# A helical minibinder against a CHC2-type zinc finger protein

The surface covered by the binder was a patchwork of helix ends and loops, with nonpolar side chains, exposed backbone groups and charged residues at its margins. It belonged to a CHC2-type zinc finger domain-containing protein from Planctomycetales. The 77-residue binder met it mainly through helix 1 and the following loop, with a smaller contribution from helix 3.

Target sequence: MMFSMHNRTSQYIDFEQLRREASMEQVLALVGYKPSTTCGAQWRGPCPIHNATSPGSRSLSINLERNVFQCFSCGAKGNQLDLAAALFGLTVYEAARELCRQLGIDPPTK

Starting binder: SEEEAERERSIRLLRLRILYGDPKEVSRELLDEKLKEIDELVKQSPSLRKEAKKTKKEMRKAFKQKEKERKALEAAQ

Predicted complex (target, then binder):
């Protein structure tokens, strides 16, 4: 209704739609992330949010089906947009725009 | 500036492939490519030189660790 302002800025990114178009796996692939262990869609590995680099670290838990992560060391958690925000050093809104740019996705809008 | 902020973000992202990539995929050639990309960004935004120098040191250290990991994996085969 008030938001039928097509051709406007991306200030009204539909985050719910973006989460369906950009997966956790795609976000991790942007940086070439290699987990330490995998069991199906469940990955464990070092956490780039608190700059953990120890070989074989498993502090970061990622679920590719649910598109969620949690680091048991630093406490960071969220969906793939939250992870992108942490990796880019941006707010979630800014990261959503940057993720669209990196993946070649037209930003979904409301 | 927005362009400088974008270049700073690019530097942060370029290091991640070296730090968190597969030891078998993180080659000397990949390291050199990413270091060169960082140098080009600094040419465009000289104010980033200090951050870039710190980041490149981190990447070289991580590469040495990845190289050790790769060799250990090969020796265990």
């Amino acid at each position: 209704m008030m938001f039928s302002m097509h051709n406007r800025t991306s200030q009204y990114i539909d985050f719910e739609q973006l989460r369906r178009e950009a997966s956790m796996e795609q976000v991790l692939a942007l940086v070439g992330y290699k987990p330490s262990t995998t069991c199906g869609a469940q990955w464990r590995g070092p956490c780039p949010i608190h700059n953990a680099t120890s070989p074989g670290s498993r502090s970061l838990s990622i679920n590719l089906e649910r598109n969620v992560f949690q680091c048991f060391s630093c406490g960071a958690k969220g969906n793939q947009l939250d992870l992108a925000a942490a990796l880019f050093g941006l707010t979630v809104y800014e990261a959503a725009r940057e993720l669209c740019r990196q993946l070649g996705i037209d930003p979904p809008t409301k | 500036s927005e362009e400088e902020a974008e270049r700073e973000r690019s530097i942060r992202l370029l290091r991640l492939r070296i730090l968190y990539g597969d030891p078998k995929e993180v080659s000397r050639e990949l390291l050199d490519e990413k270091l060169k990309e960082i140098d080009e960004l600094v040419k465009q935004s000289p104010s980033l030189r200090k951050e870039a120098k710190k980041t490149k040191k981190e990447m070289r250290k991580a590469f040495k660790q990845k190289e050790k990991e790769r060799k250990a994996l090969e020796a265990a085969q």

All structures and effects on binding were predictions, presumably reasonable ones, and none was measured. Each variant was made from, and compared with, the best design so far, called the incumbent. Replacements always refer to the binder, and target residues are marked as such.

## Helix 1 and the adjoining loop

Y20F removed the hydroxyl from a tyrosine that lay against target Y33, P46, C47, P48 and A52 and hydrogen-bonded to the backbone of target A52. The variant ranked lower. Phenylalanine kept the ring contacts and a main-chain hydrogen bond with target K34, and also touched target N51 and T53. The bond to target A52 was lost, however, suggesting that this site rewarded a polar tip on the ring.

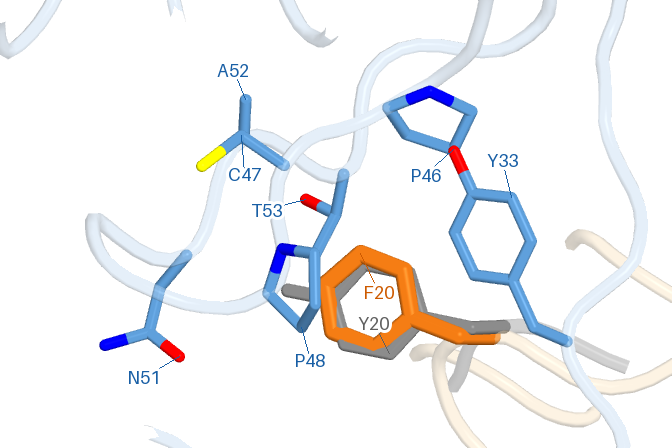
Y20F beside target Y33, P46–P48 and N51–T53, with the old side chain gray, the new one orange and target residues blue. Throughout, dashed lines are the polar contacts of just the one model drawn; some don't hold up in repeat predictions, and the text doesn't count them.

E6Q+R17D altered a glutamate paired with target R101 and an arginine that lay over target V31 and G32 while hydrogen-bonding to the backbone of target A29 and L30. The predicted effect was strongly negative, and no reliable complex emerged. Aspartate cannot donate hydrogen bonds to backbone carbonyls, and glutamine cannot form a salt bridge, so either change could have been responsible.

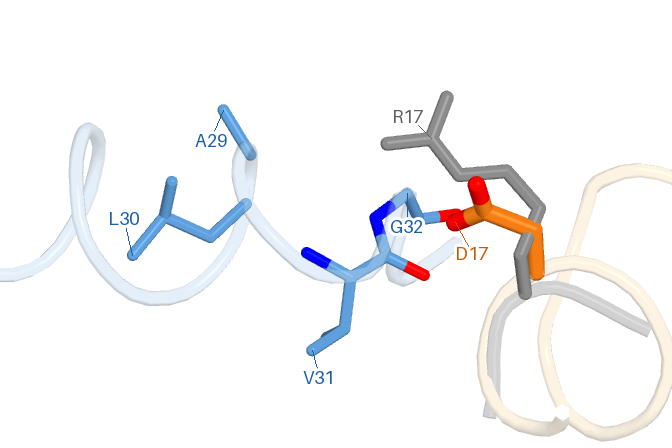
R17D near target A29–G32, with the variant overlaid on the earlier pose.

Y20F+D22W combined removal of the tyrosine hydroxyl with replacement of the loop aspartate that formed a salt bridge with target K34. It ranked far lower, and its placement was uncertain. Since Y20F alone had cost less, the bulky, uncharged tryptophan probably added to the damage.

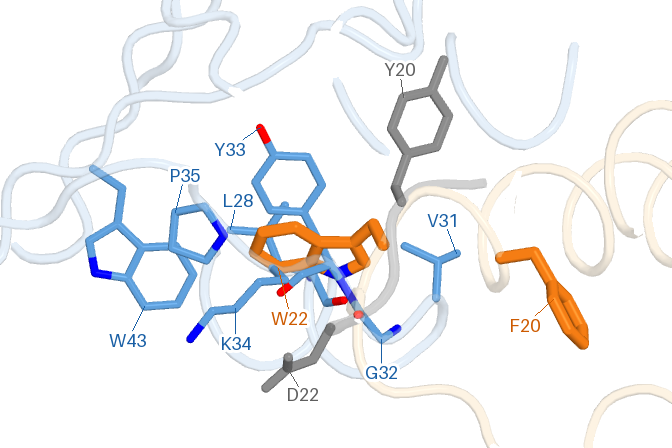
Y20F+D22W near target V31–P35 and W43, superposed on the earlier pose.

D22N changed only that partner of target K34, keeping its size but removing its charge. This was predicted to be severely damaging, leaving no dependable binding arrangement. So conservative a change pointed to the negative charge itself as important.

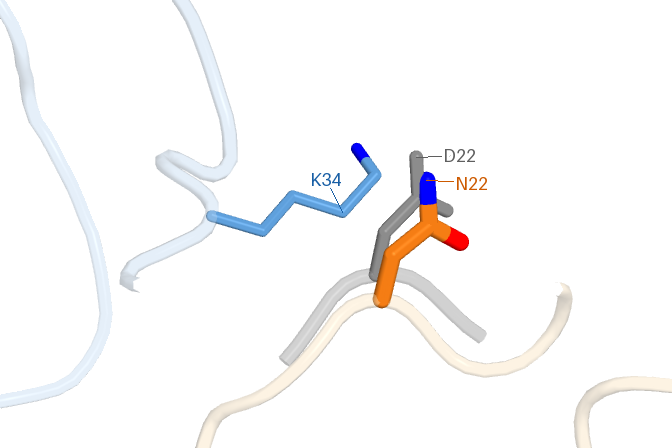
D22N beside target K34.

R9I shortened a helix 1 arginine that rested against target L90. The variant ranked much lower and could not be placed with confidence. Although isoleucine might seem a natural partner for leucine, it lacks arginine's reach and charge, which may have mattered with target E98 nearby.

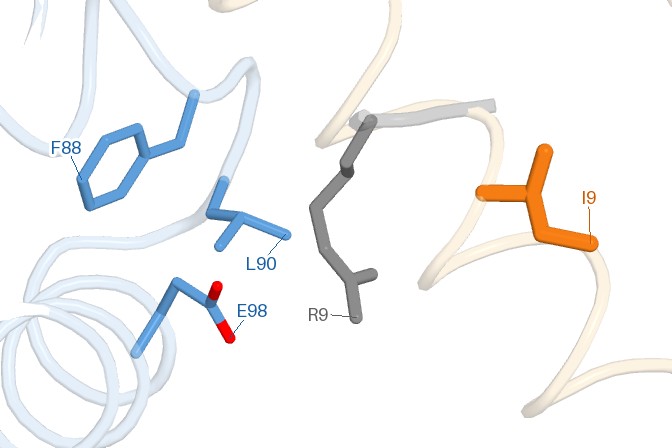
R9I near target F88, L90 and E98, shown in the earlier pose.

G21Y added a large ring at a loop glycine that only grazed target G32 and K34. Its predicted effect was heavily negative, with no trustworthy pose. The turn between binder Y20 and D22 may have needed glycine's backbone freedom, or simply lacked room.

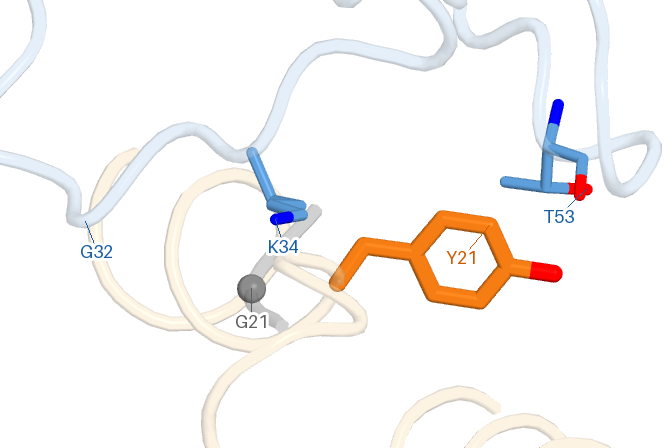
G21Y near target G32, K34 and T53, overlaid on the earlier pose.

## The helical framework and the contacts on helices 1 and 3

K34I+Q44K changed two residues of binder helix 2, neither in steady contact with the target. The variant ranked higher and became the incumbent. The new side chains also stayed off the target, while binder R12 gained a hydrogen bond to the backbone of target F88 and binder R17 lost its bond to target L30. The same shifts had accompanied Y20F, so the contacts did not explain the gain.

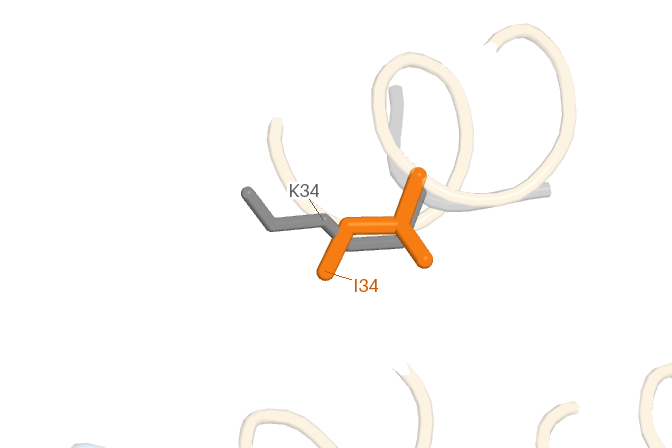
K34I on the binder, with no target residue close enough to show.

L13I+E69L altered a helix 1 leucine touching target L87 and F88 and a helix 3 glutamate resting on target P55. The pair was predicted to be highly damaging. Isoleucine retained only target F88, and the new leucine scarcely reached target P55. Branching close to the backbone may have spoiled the fit at position 13, although the two effects could not be separated.

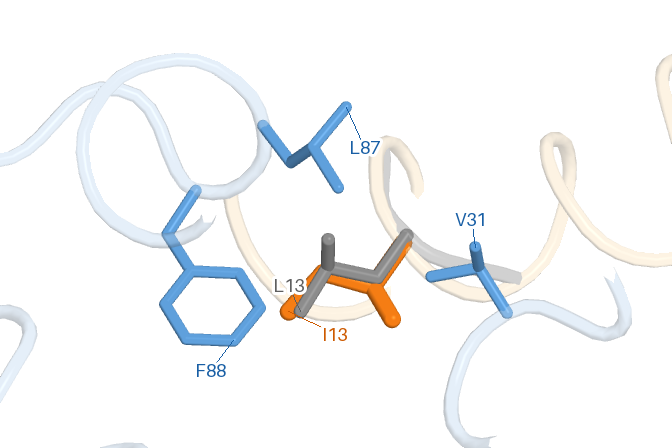
L13I beside target V31, L87 and F88.

R9Q+E69L paired the same change opposite target P55 with replacement of the arginine now touching target F88 and L90. It ranked far below the incumbent. Both new residues kept those contacts, binder L13 reached target Q102, and binder Q65 lost target P55. Similar contacts were thus no guarantee of a similar rank, and either lost charge might have mattered.

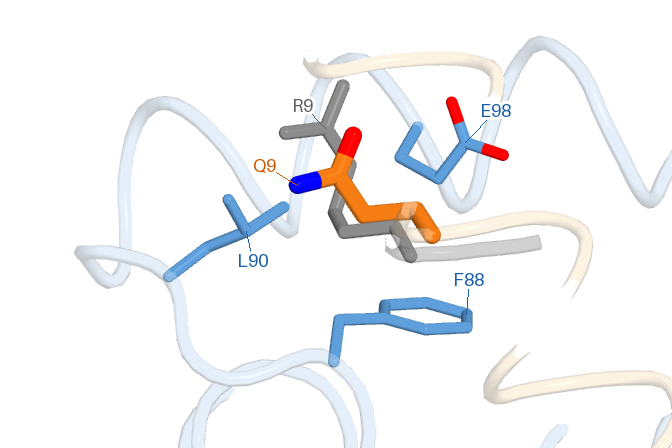
R9Q beside target F88, L90 and E98.

R17F+E69M put nonpolar side chains in place of the arginine lying against target V31 and the glutamate on target P55. The predicted effect was sharply negative, and the complex was poorly defined. Phenylalanine could not offer the nearby backbone a hydrogen bond, but removal of E69 was an equally possible cause.

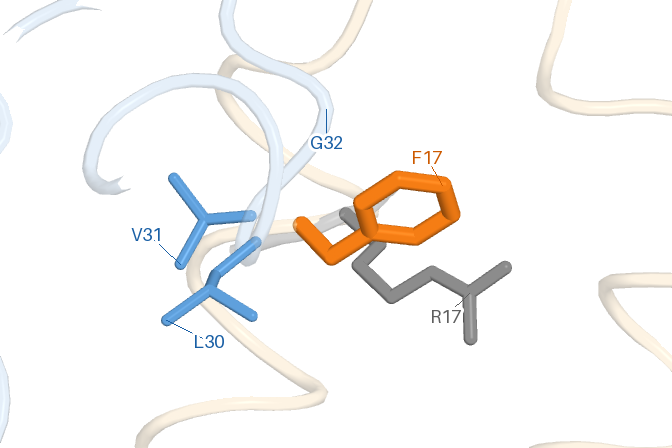
R17F near target L30, V31 and G32, placed in the earlier pose.

K24L replaced a loop lysine that had no persistent target contact. It was predicted to be advantageous and was carried forward. Leucine made no steady contact either, but binder R9 now lay against target E98, with which it formed a salt bridge. An indirect effect, perhaps a steadier loop, was plausible.

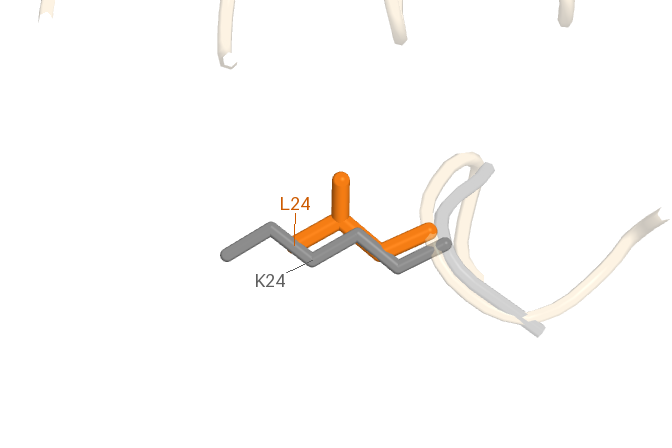
K24L, with no target residue near enough to be drawn.

## The face of helix 1 and its surroundings

L13R+L16N made polar the two leucines that covered target F88, V31 and L87. The variant fell far in rank and had no reliable pose. Burying a charge and an amide against this hydrophobic patch was probably costly.

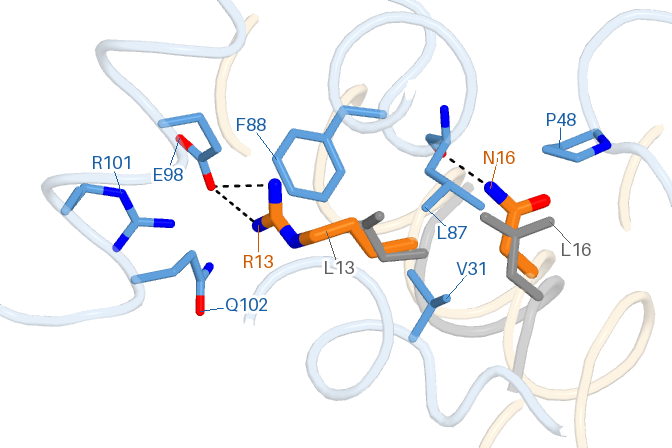
L13R+L16N near target V31, P48, L87, F88, E98, R101 and Q102.

L16F+T55I enlarged the leucine on target V31 and L87 and changed a helix 3 threonine with no steady target contact. It ranked lower. Phenylalanine additionally reached target Y33 and P48, and binder R17 regained its bond to target L30, while I55 stayed off the target. However, binder R9, L13 and R17 lost packing against target E98, F88 and V31, respectively, as though the larger ring had displaced the helix.

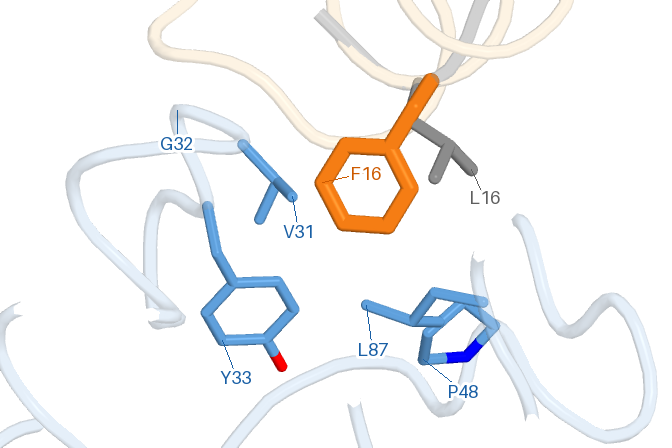
L16F among target V31, G32, Y33, P48 and L87.

R9F+R12Y replaced two arginines, the first touching target L90 and paired with target E98, the second bonded to the backbone of target F88. The prediction was of severe damage, with no credible complex. The rings could not form the salt bridge and probably suited the backbone site poorly.

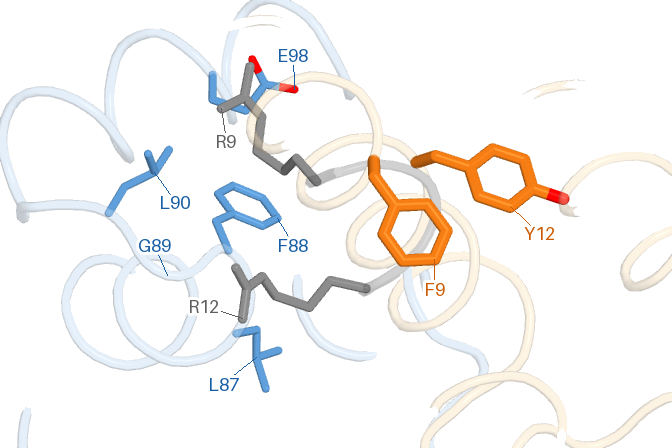
R9F+R12Y near target L87–L90 and E98, superposed on the earlier pose.

L16I+P23K changed the leucine against target V31 and L87 and a loop proline that brushed target K34. This variant ranked much lower, its position unresolved. Isoleucine may have fitted the patch badly, or lysine may have loosened the loop and repelled target K34.

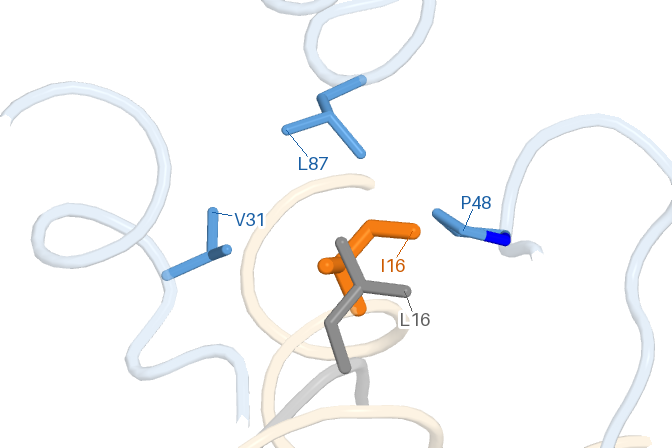
L16I beside target V31, P48 and L87.

R12Y+Y20R exchanged the residue types at the position bonded to the backbone of target F88 and the position nestled among target Y33, P46–P48 and A52. The predicted effect was strongly negative, and no secure pose was found. Arginine at position 20 presumably filled the ring's site poorly, although R12Y could also have contributed.

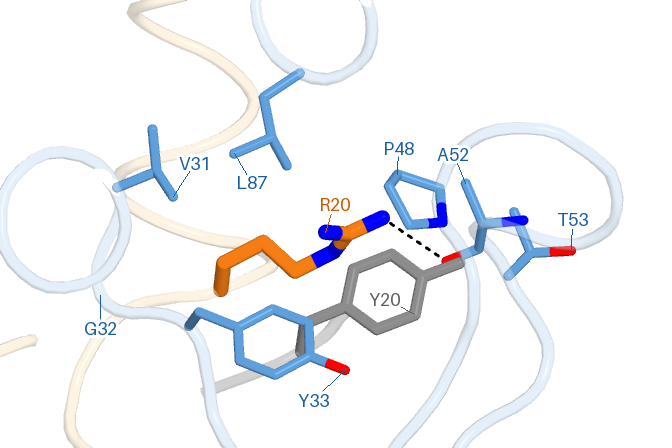
Y20R near target V31–Y33, P48, A52, T53 and L87.

R9Y+Y20H altered the partner of target L90 and E98 together with the same nestled tyrosine. The variant ranked far lower, without a well-defined complex. Besides the loss of the charge at position 9, histidine was probably too short to reproduce tyrosine's bond to target A52.

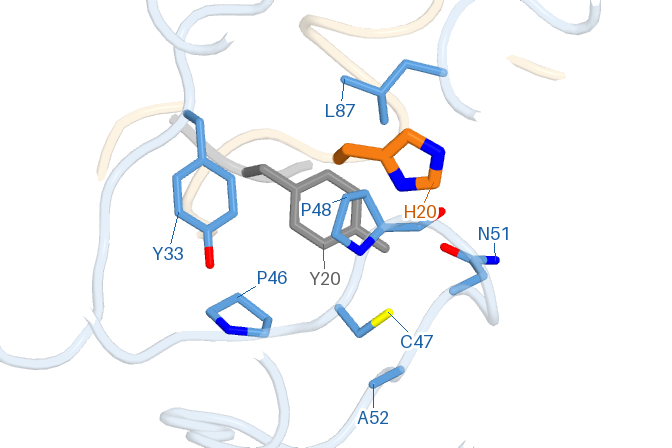
Y20H near target Y33, P46–P48, N51, A52 and L87.

R9D+L13H reversed the charge facing target E98 and replaced the leucine on target F88. It was predicted to be very damaging, and the binder's placement was unreliable. Repulsion between the carboxylates and a polar ring on the hydrophobic patch were both plausible causes.

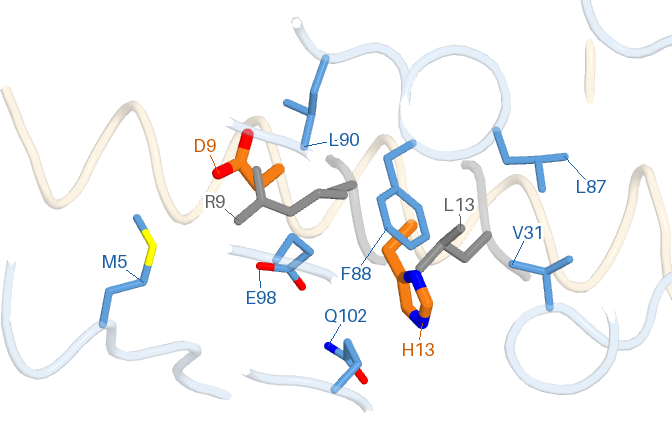
R9D+L13H near target V31, L87, F88, L90, E98 and Q102.

E8R+L30F changed one residue in binder helix 1 and another in helix 2, neither steadily touching the target. The variant ranked higher and became the incumbent. Both new side chains remained off the interface, but binder R12 now lay against target L87 and hydrogen-bonded to the backbone of target A86 and L87. Removing E8, one helical turn away, may have freed R12, although neither replacement was tested alone.

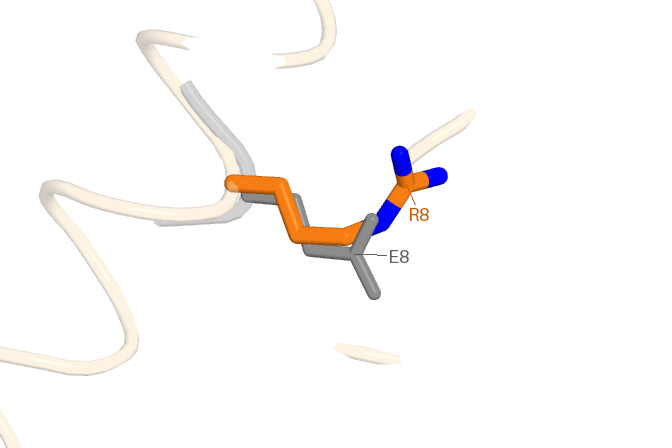
E8R, with no target residue within drawing distance.

## The interface as a whole

The best design carried E8R, K24L, L30F, K34I and Q44K. It ranked far above the start, and its interface was predicted with confidence.

Final binder: SEEEAERRRSIRLLRLRILYGDPLEVSREFLDEILKEIDELVKKSPSLRKEAKKTKKEMRKAFKQKEKERKALEAAQ

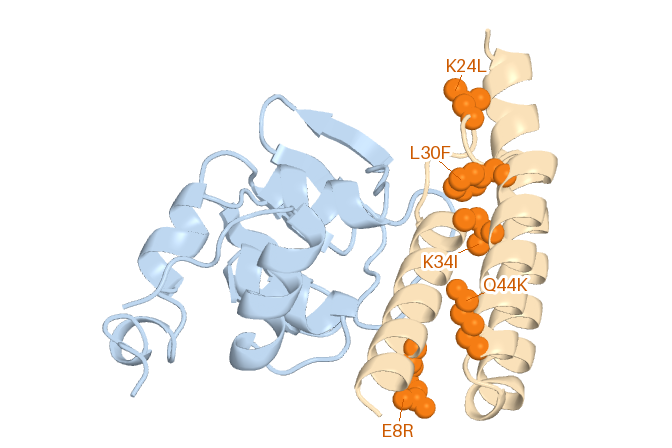
The final complex, with the target pale blue, the binder pale orange and side chains that differ from the start as orange spheres.

The predictions favored a binder with tyrosine at position 20, its ring against target Y33 and P46–P48 and its hydroxyl available to the target backbone. They favored a negative charge at 22 for target K34, glycine at 21, and arginine at 9 beside target L90 and E98. Evidence from paired replacements, which was less direct, supported leucines at 13 and 16 over target V31, L87 and F88, arginines at 12 and 17 for the exposed backbone at the helix ends, and glutamate at 69 against target P55. Binder R15, L19 and Q65 also met target N51, T53 and P55, respectively, but were never varied.

The changes to avoid, by these predictions, were removal of the interface charges, bulk at position 21, and polar, β-branched or larger side chains in place of the two leucines. Every predicted gain came from keeping the contacting residues and changing positions that did not steadily touch the target.